The target is a phage head-tail adaptor from Corynebacterium, and the binder is an antibody Fv, made of a VH and a VL domain.

Target: MIFTERITILRARIVDGEYGGKEEDWTNPVEIPVTFPVSVQPVGSEETESAASHQVSDKWRVFSEPPNLIEELRPTDRVRVDTWGGIELDVAARPLHWRTEFLAHTECDLEVIRGARRN

Starting binder: VH: QVQLQESGGGLVQPRGSLKLSCAASGFTFSDYEMNWVRQAPGKGLEWVARIFNKKLGYATYYADSVRDRFTISRDDSQSMLYLQMNNLKTEDTGIYYCVRFDYDGGMDYWGQGTTLTVSS VL: DIQLTQSPSSLAVSAGEKVTMNCKSSQNGALALIVLLLSAWYRQKPGQSPKLLIYWLSNRYSGVPDRFTGSGSGTDFTLTISSVQAEDLAVYYCKQDLRNYTFGGGTKLEIK

Folding the sequences together gives this model.
Amino acid sequence: MIFTERITILRARIVDGEYGGKEEDWTNPVEIPVTFPVSVQPVGSEETESAASHQVSDKWRVFSEPPNLIEELRPTDRVRVDTWGGIELDVAARPLHWRTEFLAHTECDLEVIRGARRN
Amino acid sequence: QVQLQESGGGLVQPRGSLKLSCAASGFTFSDYEMNWVRQAPGKGLEWVARIFNKKLGYATYYADSVRDRFTISRDDSQSMLYLQMNNLKTEDTGIYYCVRFDYDGGMDYWGQGTTLTVSS
Amino acid sequence: DIQLTQSPSSLAVSAGEKVTMNCKSSQNGALALIVLLLSAWYRQKPGQSPKLLIYWLSNRYSGVPDRFTGSGSGTDFTLTISSVQAEDLAVYYCKQDLRNYTFGGGTKLEIK
Repeated sequence: MIFTERITILRARIVDGEYGGKEEDWTNPVEIPVTFPVSVQPVGSEETESAASHQVSDKWRVFSEPPNLIEELRPTDRVRVDTWGGIELDVAARPLHWRTEFLAHTECDLEVIRGARRN
Repeated sequence: QVQLQESGGGLVQPRGSLKLSCAASGFTFSDYEMNWVRQAPGKGLEWVARIFNKKLGYATYYADSVRDRFTISRDDSQSMLYLQMNNLKTEDTGIYYCVRFDYDGGMDYWGQGTTLTVSS
Repeated sequence: DIQLTQSPSSLAVSAGEKVTMNCKSSQNGALALIVLLLSAWYRQKPGQSPKLLIYWLSNRYSGVPDRFTGSGSGTDFTLTISSVQAEDLAVYYCKQDLRNYTFGGGTKLEIK
């Protein structure tokens, strides 16, 4: 596995909602650069190839380079892959932090956001 | 108005070295990824190198054809982009463009280019 | 590096005609979607620097006329000019915005 990608965590700002609750505001999200390289890999590429030779997976997984953890990453965040022209991916599941001494890393499932960018 | 002005091109012998500069104005230079793109005479566009801003650790990436020979760098305090070119080859001949990259606009601003000729 | 193959290499049409030019990515499988979504088109008029037309497959850059349309699926993406104008004489380049940027070889458009 090669760690050559750079990512930025995107986090909605929390604003007051019309009915007194809290709402997410994605118009100018908080940007939290990840200071170390990561790897972004497709999920289920074997199934995609065997089931439909021309279908394309929109499911991905990010891996941090050991011994780094992406500790600030939250299930409600998005991830921008800065080395992929700034494409934004949703965090699709809770990040998994493996806290072993020399092999510590984060794994997180991501999904491509379809449609036009909102930035 | 966004402006990018390249300089430092010229005639160089093979295996020589040259450093290109690009002066940027009209935008917050330190917020943007910067690139060099070249074009050989009568040929298409070829991306050469990219450099990220400080927030992304000034990470650099190079085309395979120039890796280990060229070095992209920047000076945010002077709004300057640089390309140090070593061990030059005749195939490096062309116009070199300074280019800004914006996630919401791609390579949206290009300089006028500076010409490098590598010839014996 | 990701190869982009443009076709045709050149074409000539009359003003007012519709033009479609193609770009094909060397990528297959999962990465092909990313290349498609991050595809772009640039126009270079004679003697000028390139200018951005389309980014992210189908978004027109500011000031680009609506006669320019980007689209695509799978490994293929296209630039369509719905009614060619004399000022559209140029070479058109596709590009992908992944880590090591690559351009297609260009399509030269001439107006008869």

Every structure and every binding outcome described here was computed, and none has been measured in a laboratory.

The first candidate carries VH L56Y and VL L31I/I34V, with residues counted sequentially along each chain. It is evaluated for its effect on binding to the target, and the predicted call is strongly unfavorable, so the starting design stays the best design so far. VH L56 sits in CDR-H2, where it rests on target D82. As tyrosine it lands elsewhere, against target R78, I113, A116 and R117, with a hydrogen bond to D90. In CDR-L1, VL L31 moves its contact from target W60 to W84 as isoleucine, while VL I34, as valine, keeps W60 and W84 but loses I87. The whole binder adopts a different pose. The larger, more polar tyrosine may not fit the leucine's place, but the three substitutions can't be separated.

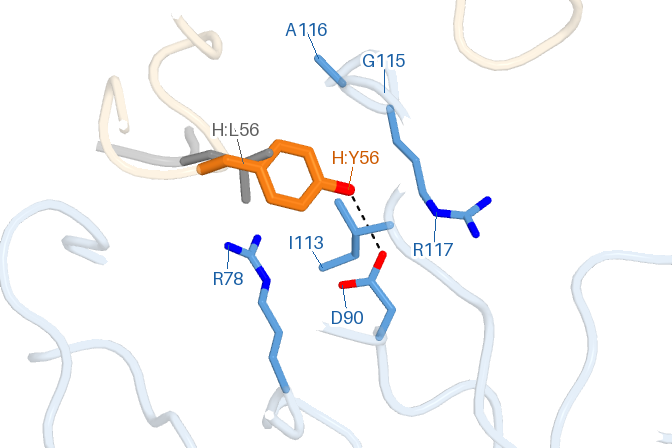
Close-up of VH L56Y, with the old binder laid onto the new pose: old side chain gray, new one orange, and target residues R78, D90, I113, G115, A116 and R117 blue. Throughout, dashed lines are the polar contacts of just the one model drawn; some don't hold up in repeat predictions, and the text doesn't count them.

Next comes VH F52N/A59W, two substitutions in CDR-H2. Set against the best design so far, it is predicted to underperform by a wide margin, and nothing is carried forward. VH F52 lies flat against target D82 and T83, and VH A59 touches target R6. The model finds no reliable placement for the new pair, so their contacts can't be read. A plausible reason is that asparagine gives up the broad aromatic surface phenylalanine offers, though the bulky tryptophan at 59 could be just as responsible.

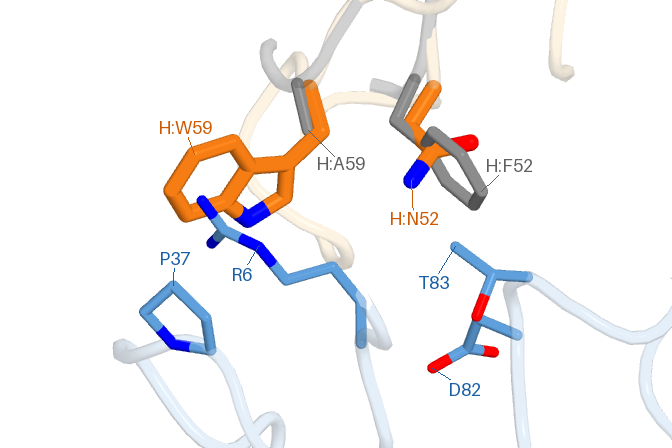
Close-up of VH F52N and A59W, the variant laid onto the earlier design's pose, with target residues R6, P37, D82 and T83.

The third candidate combines VH F101Q/Y103K with VL L98F. Carrying these, the binder is probably much weaker than the best design so far, which stays unchanged. Both VH residues belong to CDR-H3. F101 covers target G85, while Y103 spans target R80, D82, G85 and G86 and hydrogen-bonds to D82. VL L98, in CDR-L3, leans on target W84. None of the replacements has a trustworthy modelled position. The likeliest problem is the loss of two aromatic side chains from the middle of the interface, but the effect of L98F is hidden within the set.

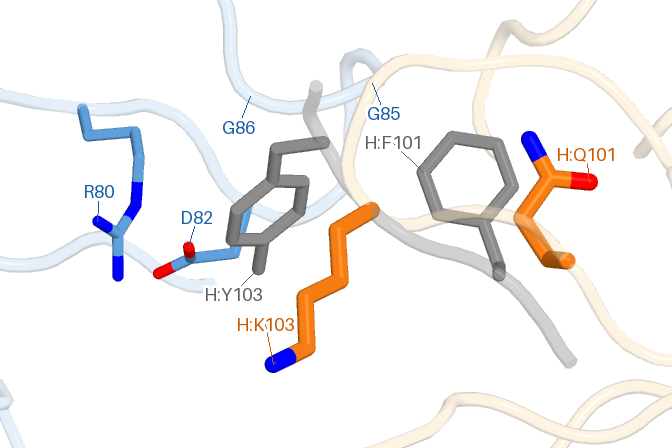
Close-up of VH F101Q and Y103K, with target residues R80, D82, G85 and G86.

VH F52Y joins VL G29D/L98R in the next candidate. Judged against the best design so far, the set is predicted to confer greatly diminished binding, and it is dropped. F52Y is a mild change that keeps the ring and adds a hydroxyl. VL G29, in CDR-L1, only grazes target V56, so aspartate there replaces little. L98R is more drastic, putting a charged chain where a greasy leucine met target W84. That may be the costliest of the three, but the model gives no dependable pose to confirm it.

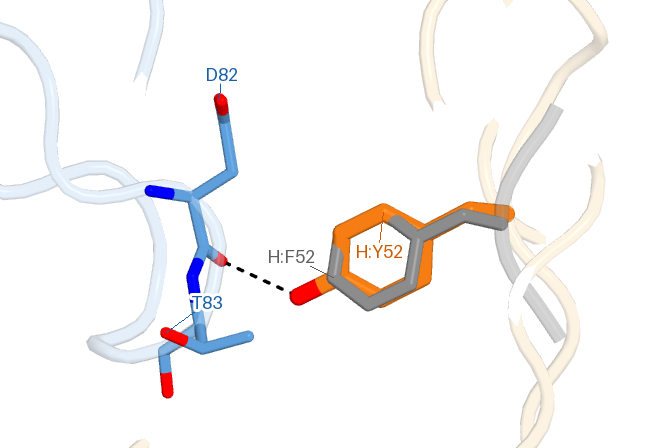
Close-up of VH F52Y, with target residues D82 and T83.

VH A59W returns, now paired with VL R99Q. The binder with both is predicted to underperform the best design so far, by a plain rather than a large margin, and the best design stands. Here the pose is readable. VH W59 still rests on target R6, as the alanine did. VL R99, in CDR-L3, starts with a salt bridge to target E5, contact and a hydrogen bond with T4, and a backbone pairing with T83. Glutamine keeps the backbone pairing and a hydrogen bond to E5 but loses T4 and the salt bridge. VH R50 also drops its hydrogen bond to the backbone of T83. VH K55 gains a salt bridge with target E31, yet the prediction still falls. Losing the charge pairing at E5 may contribute.

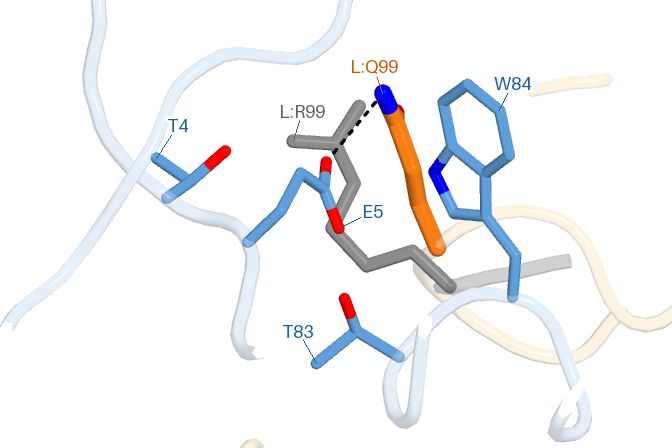
Close-up of VL R99Q, with target residues T4, E5, T83 and W84.

VH L56H and VL W56Q, one substitution in each chain's second CDR, are evaluated together for their effect on binding to the target, and the predicted call is again strongly unfavorable. The best design so far is kept. VH L56 touches target D82, and VL W56 covers target I87 and R117. The new side chains have no reliable modelled contacts. Glutamine is smaller and more polar than tryptophan, so it probably covers I87 less well, but histidine's share of the loss is unknown.

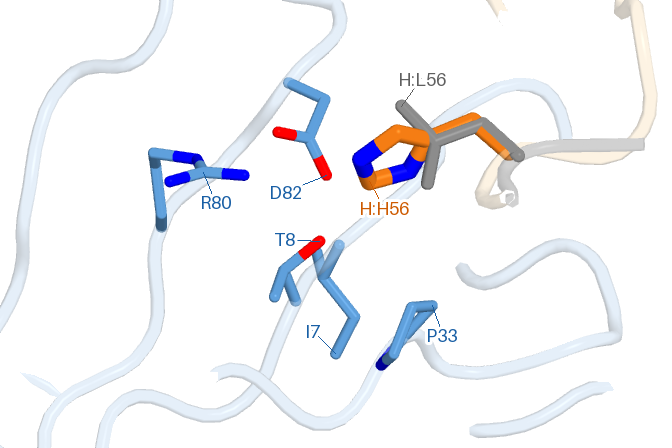
Close-up of VH L56H, the variant laid onto the earlier design's pose, with target residues I7, T8, P33, R80 and D82.

Next is VH R50N/F101D with VL G29S. Against the best design so far, it is predicted to underperform heavily, and it is set aside. VH R50, in CDR-H2, reaches the backbone of target D82 and T83 with hydrogen bonds from its long side chain. Asparagine is much shorter and may not span that distance. F101D also removes an aromatic ring from beside target G85, while G29S alters a spot with little contact. With no confident pose, the blame can't be divided.

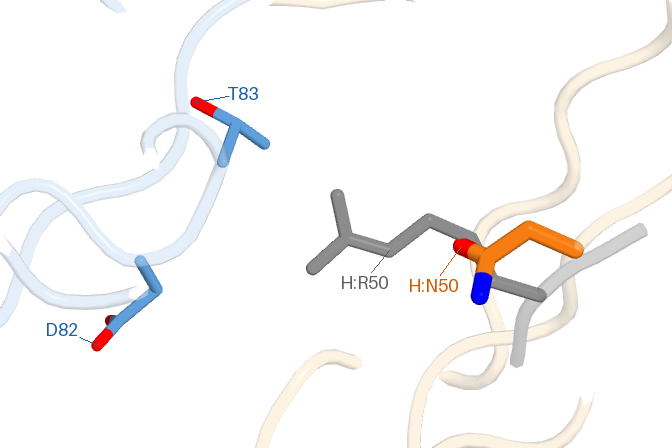
Close-up of VH R50N, with target residues D82 and T83.

The following candidate holds VH L56A/D104Y and VL I34Y. With them, the binder is probably far weaker than the best design so far, which remains in place. VH L56A trims the side chain that meets target D82. VH D104, in CDR-H3, makes only slight contact with target R117. VL I34 is buried against target W60, W84 and I87, and tyrosine is considerably larger, so crowding is one possible cause. The modelled contacts are too uncertain to test that idea.

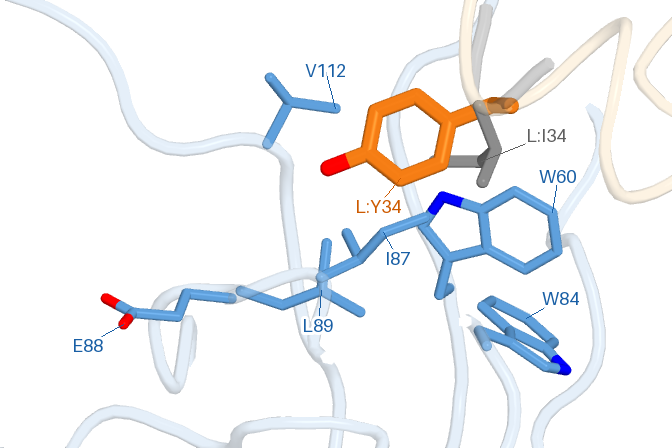
Close-up of VL I34Y, with target residues W60, W84, I87, E88, L89 and V112.

Now three VL substitutions arrive together: L31R/I34V/R99T. Judged against the best design so far, they are predicted to confer improved binding, and all three are carried forward. R31 still lies on target W60, as the leucine did. V34 keeps W60 and W84 and gives up I87. T99 loses the salt bridge to target E5 and its contacts with T4, but it hydrogen-bonds to both E5 and W84 and keeps the backbone pairing with T83. The contacts don't clearly explain the gain, since some are lost as others form. I34V also appeared in the first candidate, so valine there doesn't decide the result by itself.

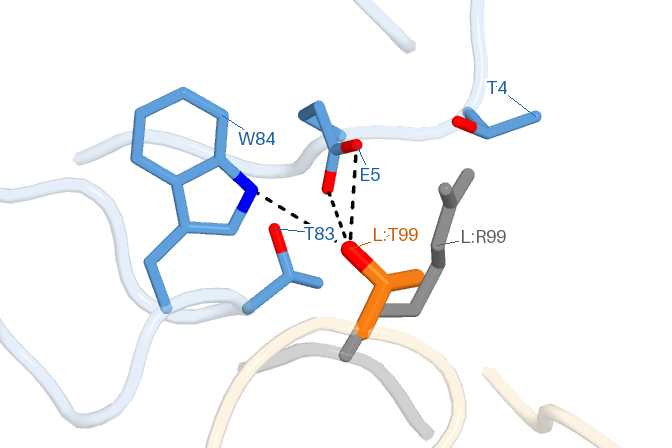
Close-up of VL R99T, with target residues T4, E5, T83 and W84.

On this new background, VH L56Q is combined with VL A30N/N59T. The binder with this set is predicted to fall far short of the best design so far, and none of it is kept. VH Q56 leaves target D82 for A116. In CDR-L1, N30 still touches target P42 and W60 but loses S57. N59, in CDR-L2, has no steady target contact as asparagine or as threonine. The pose shifts, and VL W56, L98 and T99 lose their contacts with target I87, W84 and E5 respectively. That wider loss probably matters more than any single swap, though what triggers it is unclear.

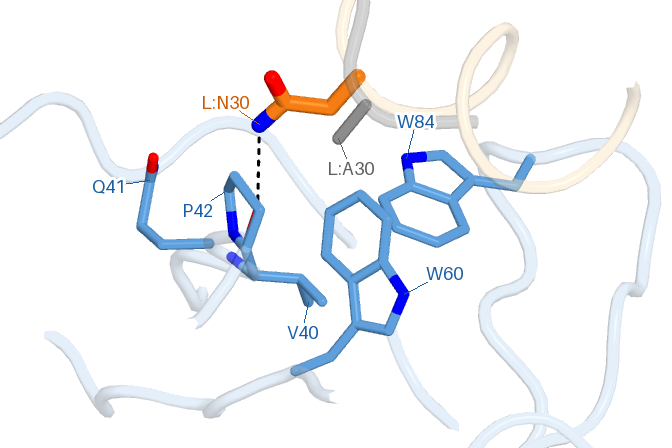
Close-up of VL A30N, with the old binder laid onto the new pose and target residues V40, Q41, P42, W60 and W84.

VH Y103K/D104R changes two neighbors in CDR-H3. The pair is evaluated for its effect on binding to the target, and the predicted call is strongly unfavorable, leaving the best design so far as it was. Y103 had covered target R80, D82, G85 and G86. K103 retains only R80, where two positive charges now sit close together. D104 had formed a salt bridge with target R117, and R104 finds no steady partner. Charge is the likely theme, with repulsion gained at one position and attraction lost at the other.

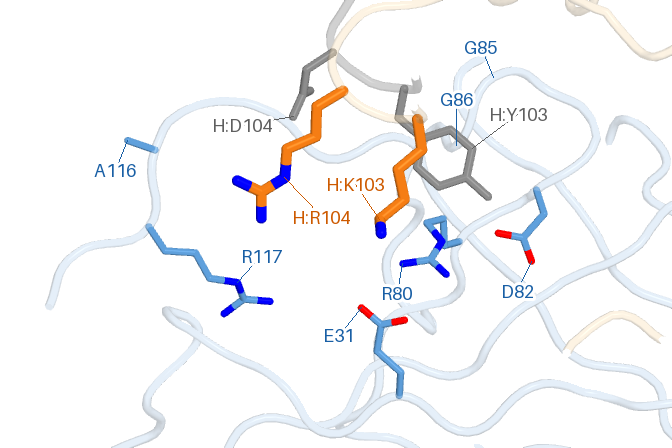
Close-up of VH Y103K and D104R, with target residues E31, R80, D82, G85, G86, A116 and R117.

VH Y103N is then tried with VL L37F/W56D. Against the best design so far, it is predicted to underperform by a large margin, and it goes no further. Asparagine can't replace the broad tyrosine ring on target R80, D82, G85 and G86. VL W56D likewise swaps a large aromatic on target I87 for a small charged group, while VL L37, in CDR-L1, has only slight contact with V112. Losing two aromatic surfaces may explain the drop, but no reliable pose shows what replaces them.

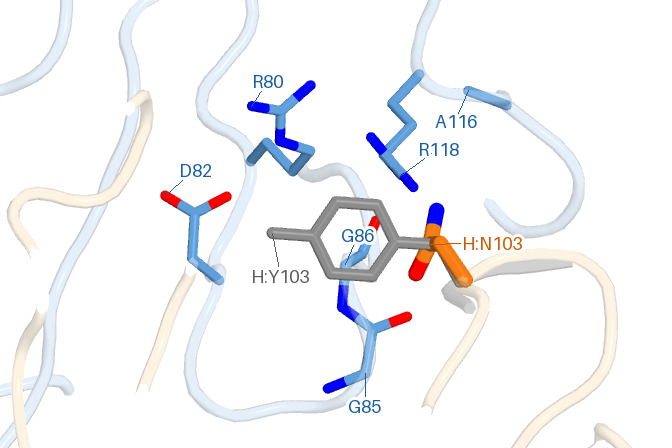
Close-up of VH Y103N, the variant laid onto the earlier design's pose, with target residues R80, D82, G85, G86, A116 and R118.

Another candidate brings VH F52H together with VL L33M/L38R. It is probably a much weaker binder than the best design so far, which is retained. H52 keeps target T83 but loses D82. In CDR-L1, M33 trades D58 for V56, W60 and V112, while R38 leaves W84 to contact G85 and I87, with a hydrogen bond to the backbone of G85. The pose shifts, and VL T99 no longer packs against E5. New contacts don't rescue the prediction, perhaps because a charged arginine suits this greasy patch poorly.

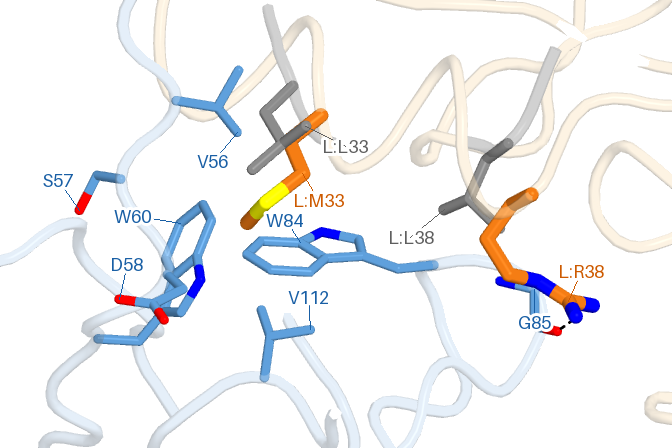
Close-up of VL L33M and L38R, with target residues V56, S57, D58, W60, W84, G85 and V112.

The last candidate is VL R31Y/N59R. Judged against the best design so far, it is predicted to confer improved binding, and both substitutions are adopted. R31 had rested on target W60 alone. Y31 meets P42, W60 and W84, and it adds hydrogen bonds to Q41 and to the backbone of V40. An aromatic side chain with a polar end seems well matched to that surface. R59 makes only faint contact with target G115, A116 and R117, so its part is uncertain.

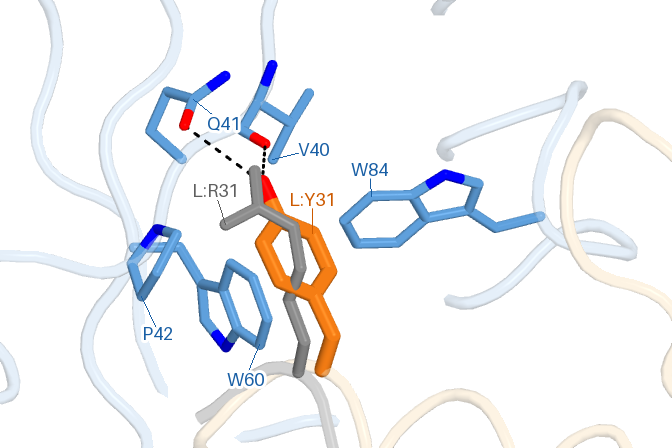
Close-up of VL R31Y, with target residues V40, Q41, P42, W60 and W84.

The best design overall is therefore the last candidate, which differs from the start by VL L31Y/I34V/N59R/R99T and is predicted to bind better than it.

Final binder: VH: QVQLQESGGGLVQPRGSLKLSCAASGFTFSDYEMNWVRQAPGKGLEWVARIFNKKLGYATYYADSVRDRFTISRDDSQSMLYLQMNNLKTEDTGIYYCVRFDYDGGMDYWGQGTTLTVSS VL: DIQLTQSPSSLAVSAGEKVTMNCKSSQNGAYALVVLLLSAWYRQKPGQSPKLLIYWLSRRYSGVPDRFTGSGSGTDFTLTISSVQAEDLAVYYCKQDLTNYTFGGGTKLEIK

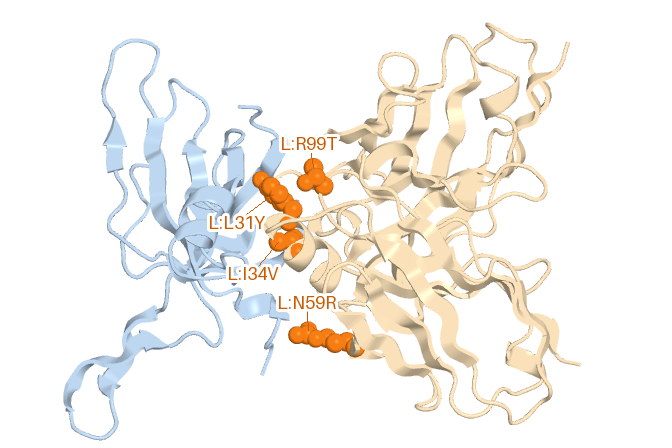
The whole final complex, target pale blue and binder pale orange, with the side chains that differ from the start shown as orange spheres.

Taken together, the predictions favor a binder that keeps an aromatic VH core. F52 lies on target D82 and T83, F101 on G85, and Y103 on R80, D82, G85 and G86. Every set that altered one of these fared much worse, though always alongside other changes. VH R50 is best left long enough to reach the backbone of T83, and VH L56 best left as leucine: tyrosine, histidine, alanine and glutamine all appeared in losing sets.

On the VL side, target W60 and W84 call for greasy or aromatic partners. Tyrosine at 31 is the favored choice, valine is acceptable at 34, and leucine is the safer choice at 38 and 98. W56 should stay a large aromatic over I87. At 99, threonine appears in a winning set and glutamine in a losing one, so arginine's salt bridge to E5 seems dispensable, but the best replacement isn't settled.

The things to avoid are positive charge beside target R80, charged side chains against the tryptophans unless tested (arginine at VL 31 was tolerated, then surpassed), and tryptophan at VH 59, which brought no visible gain. These are leanings, not rules, because no substitution was ever tried alone.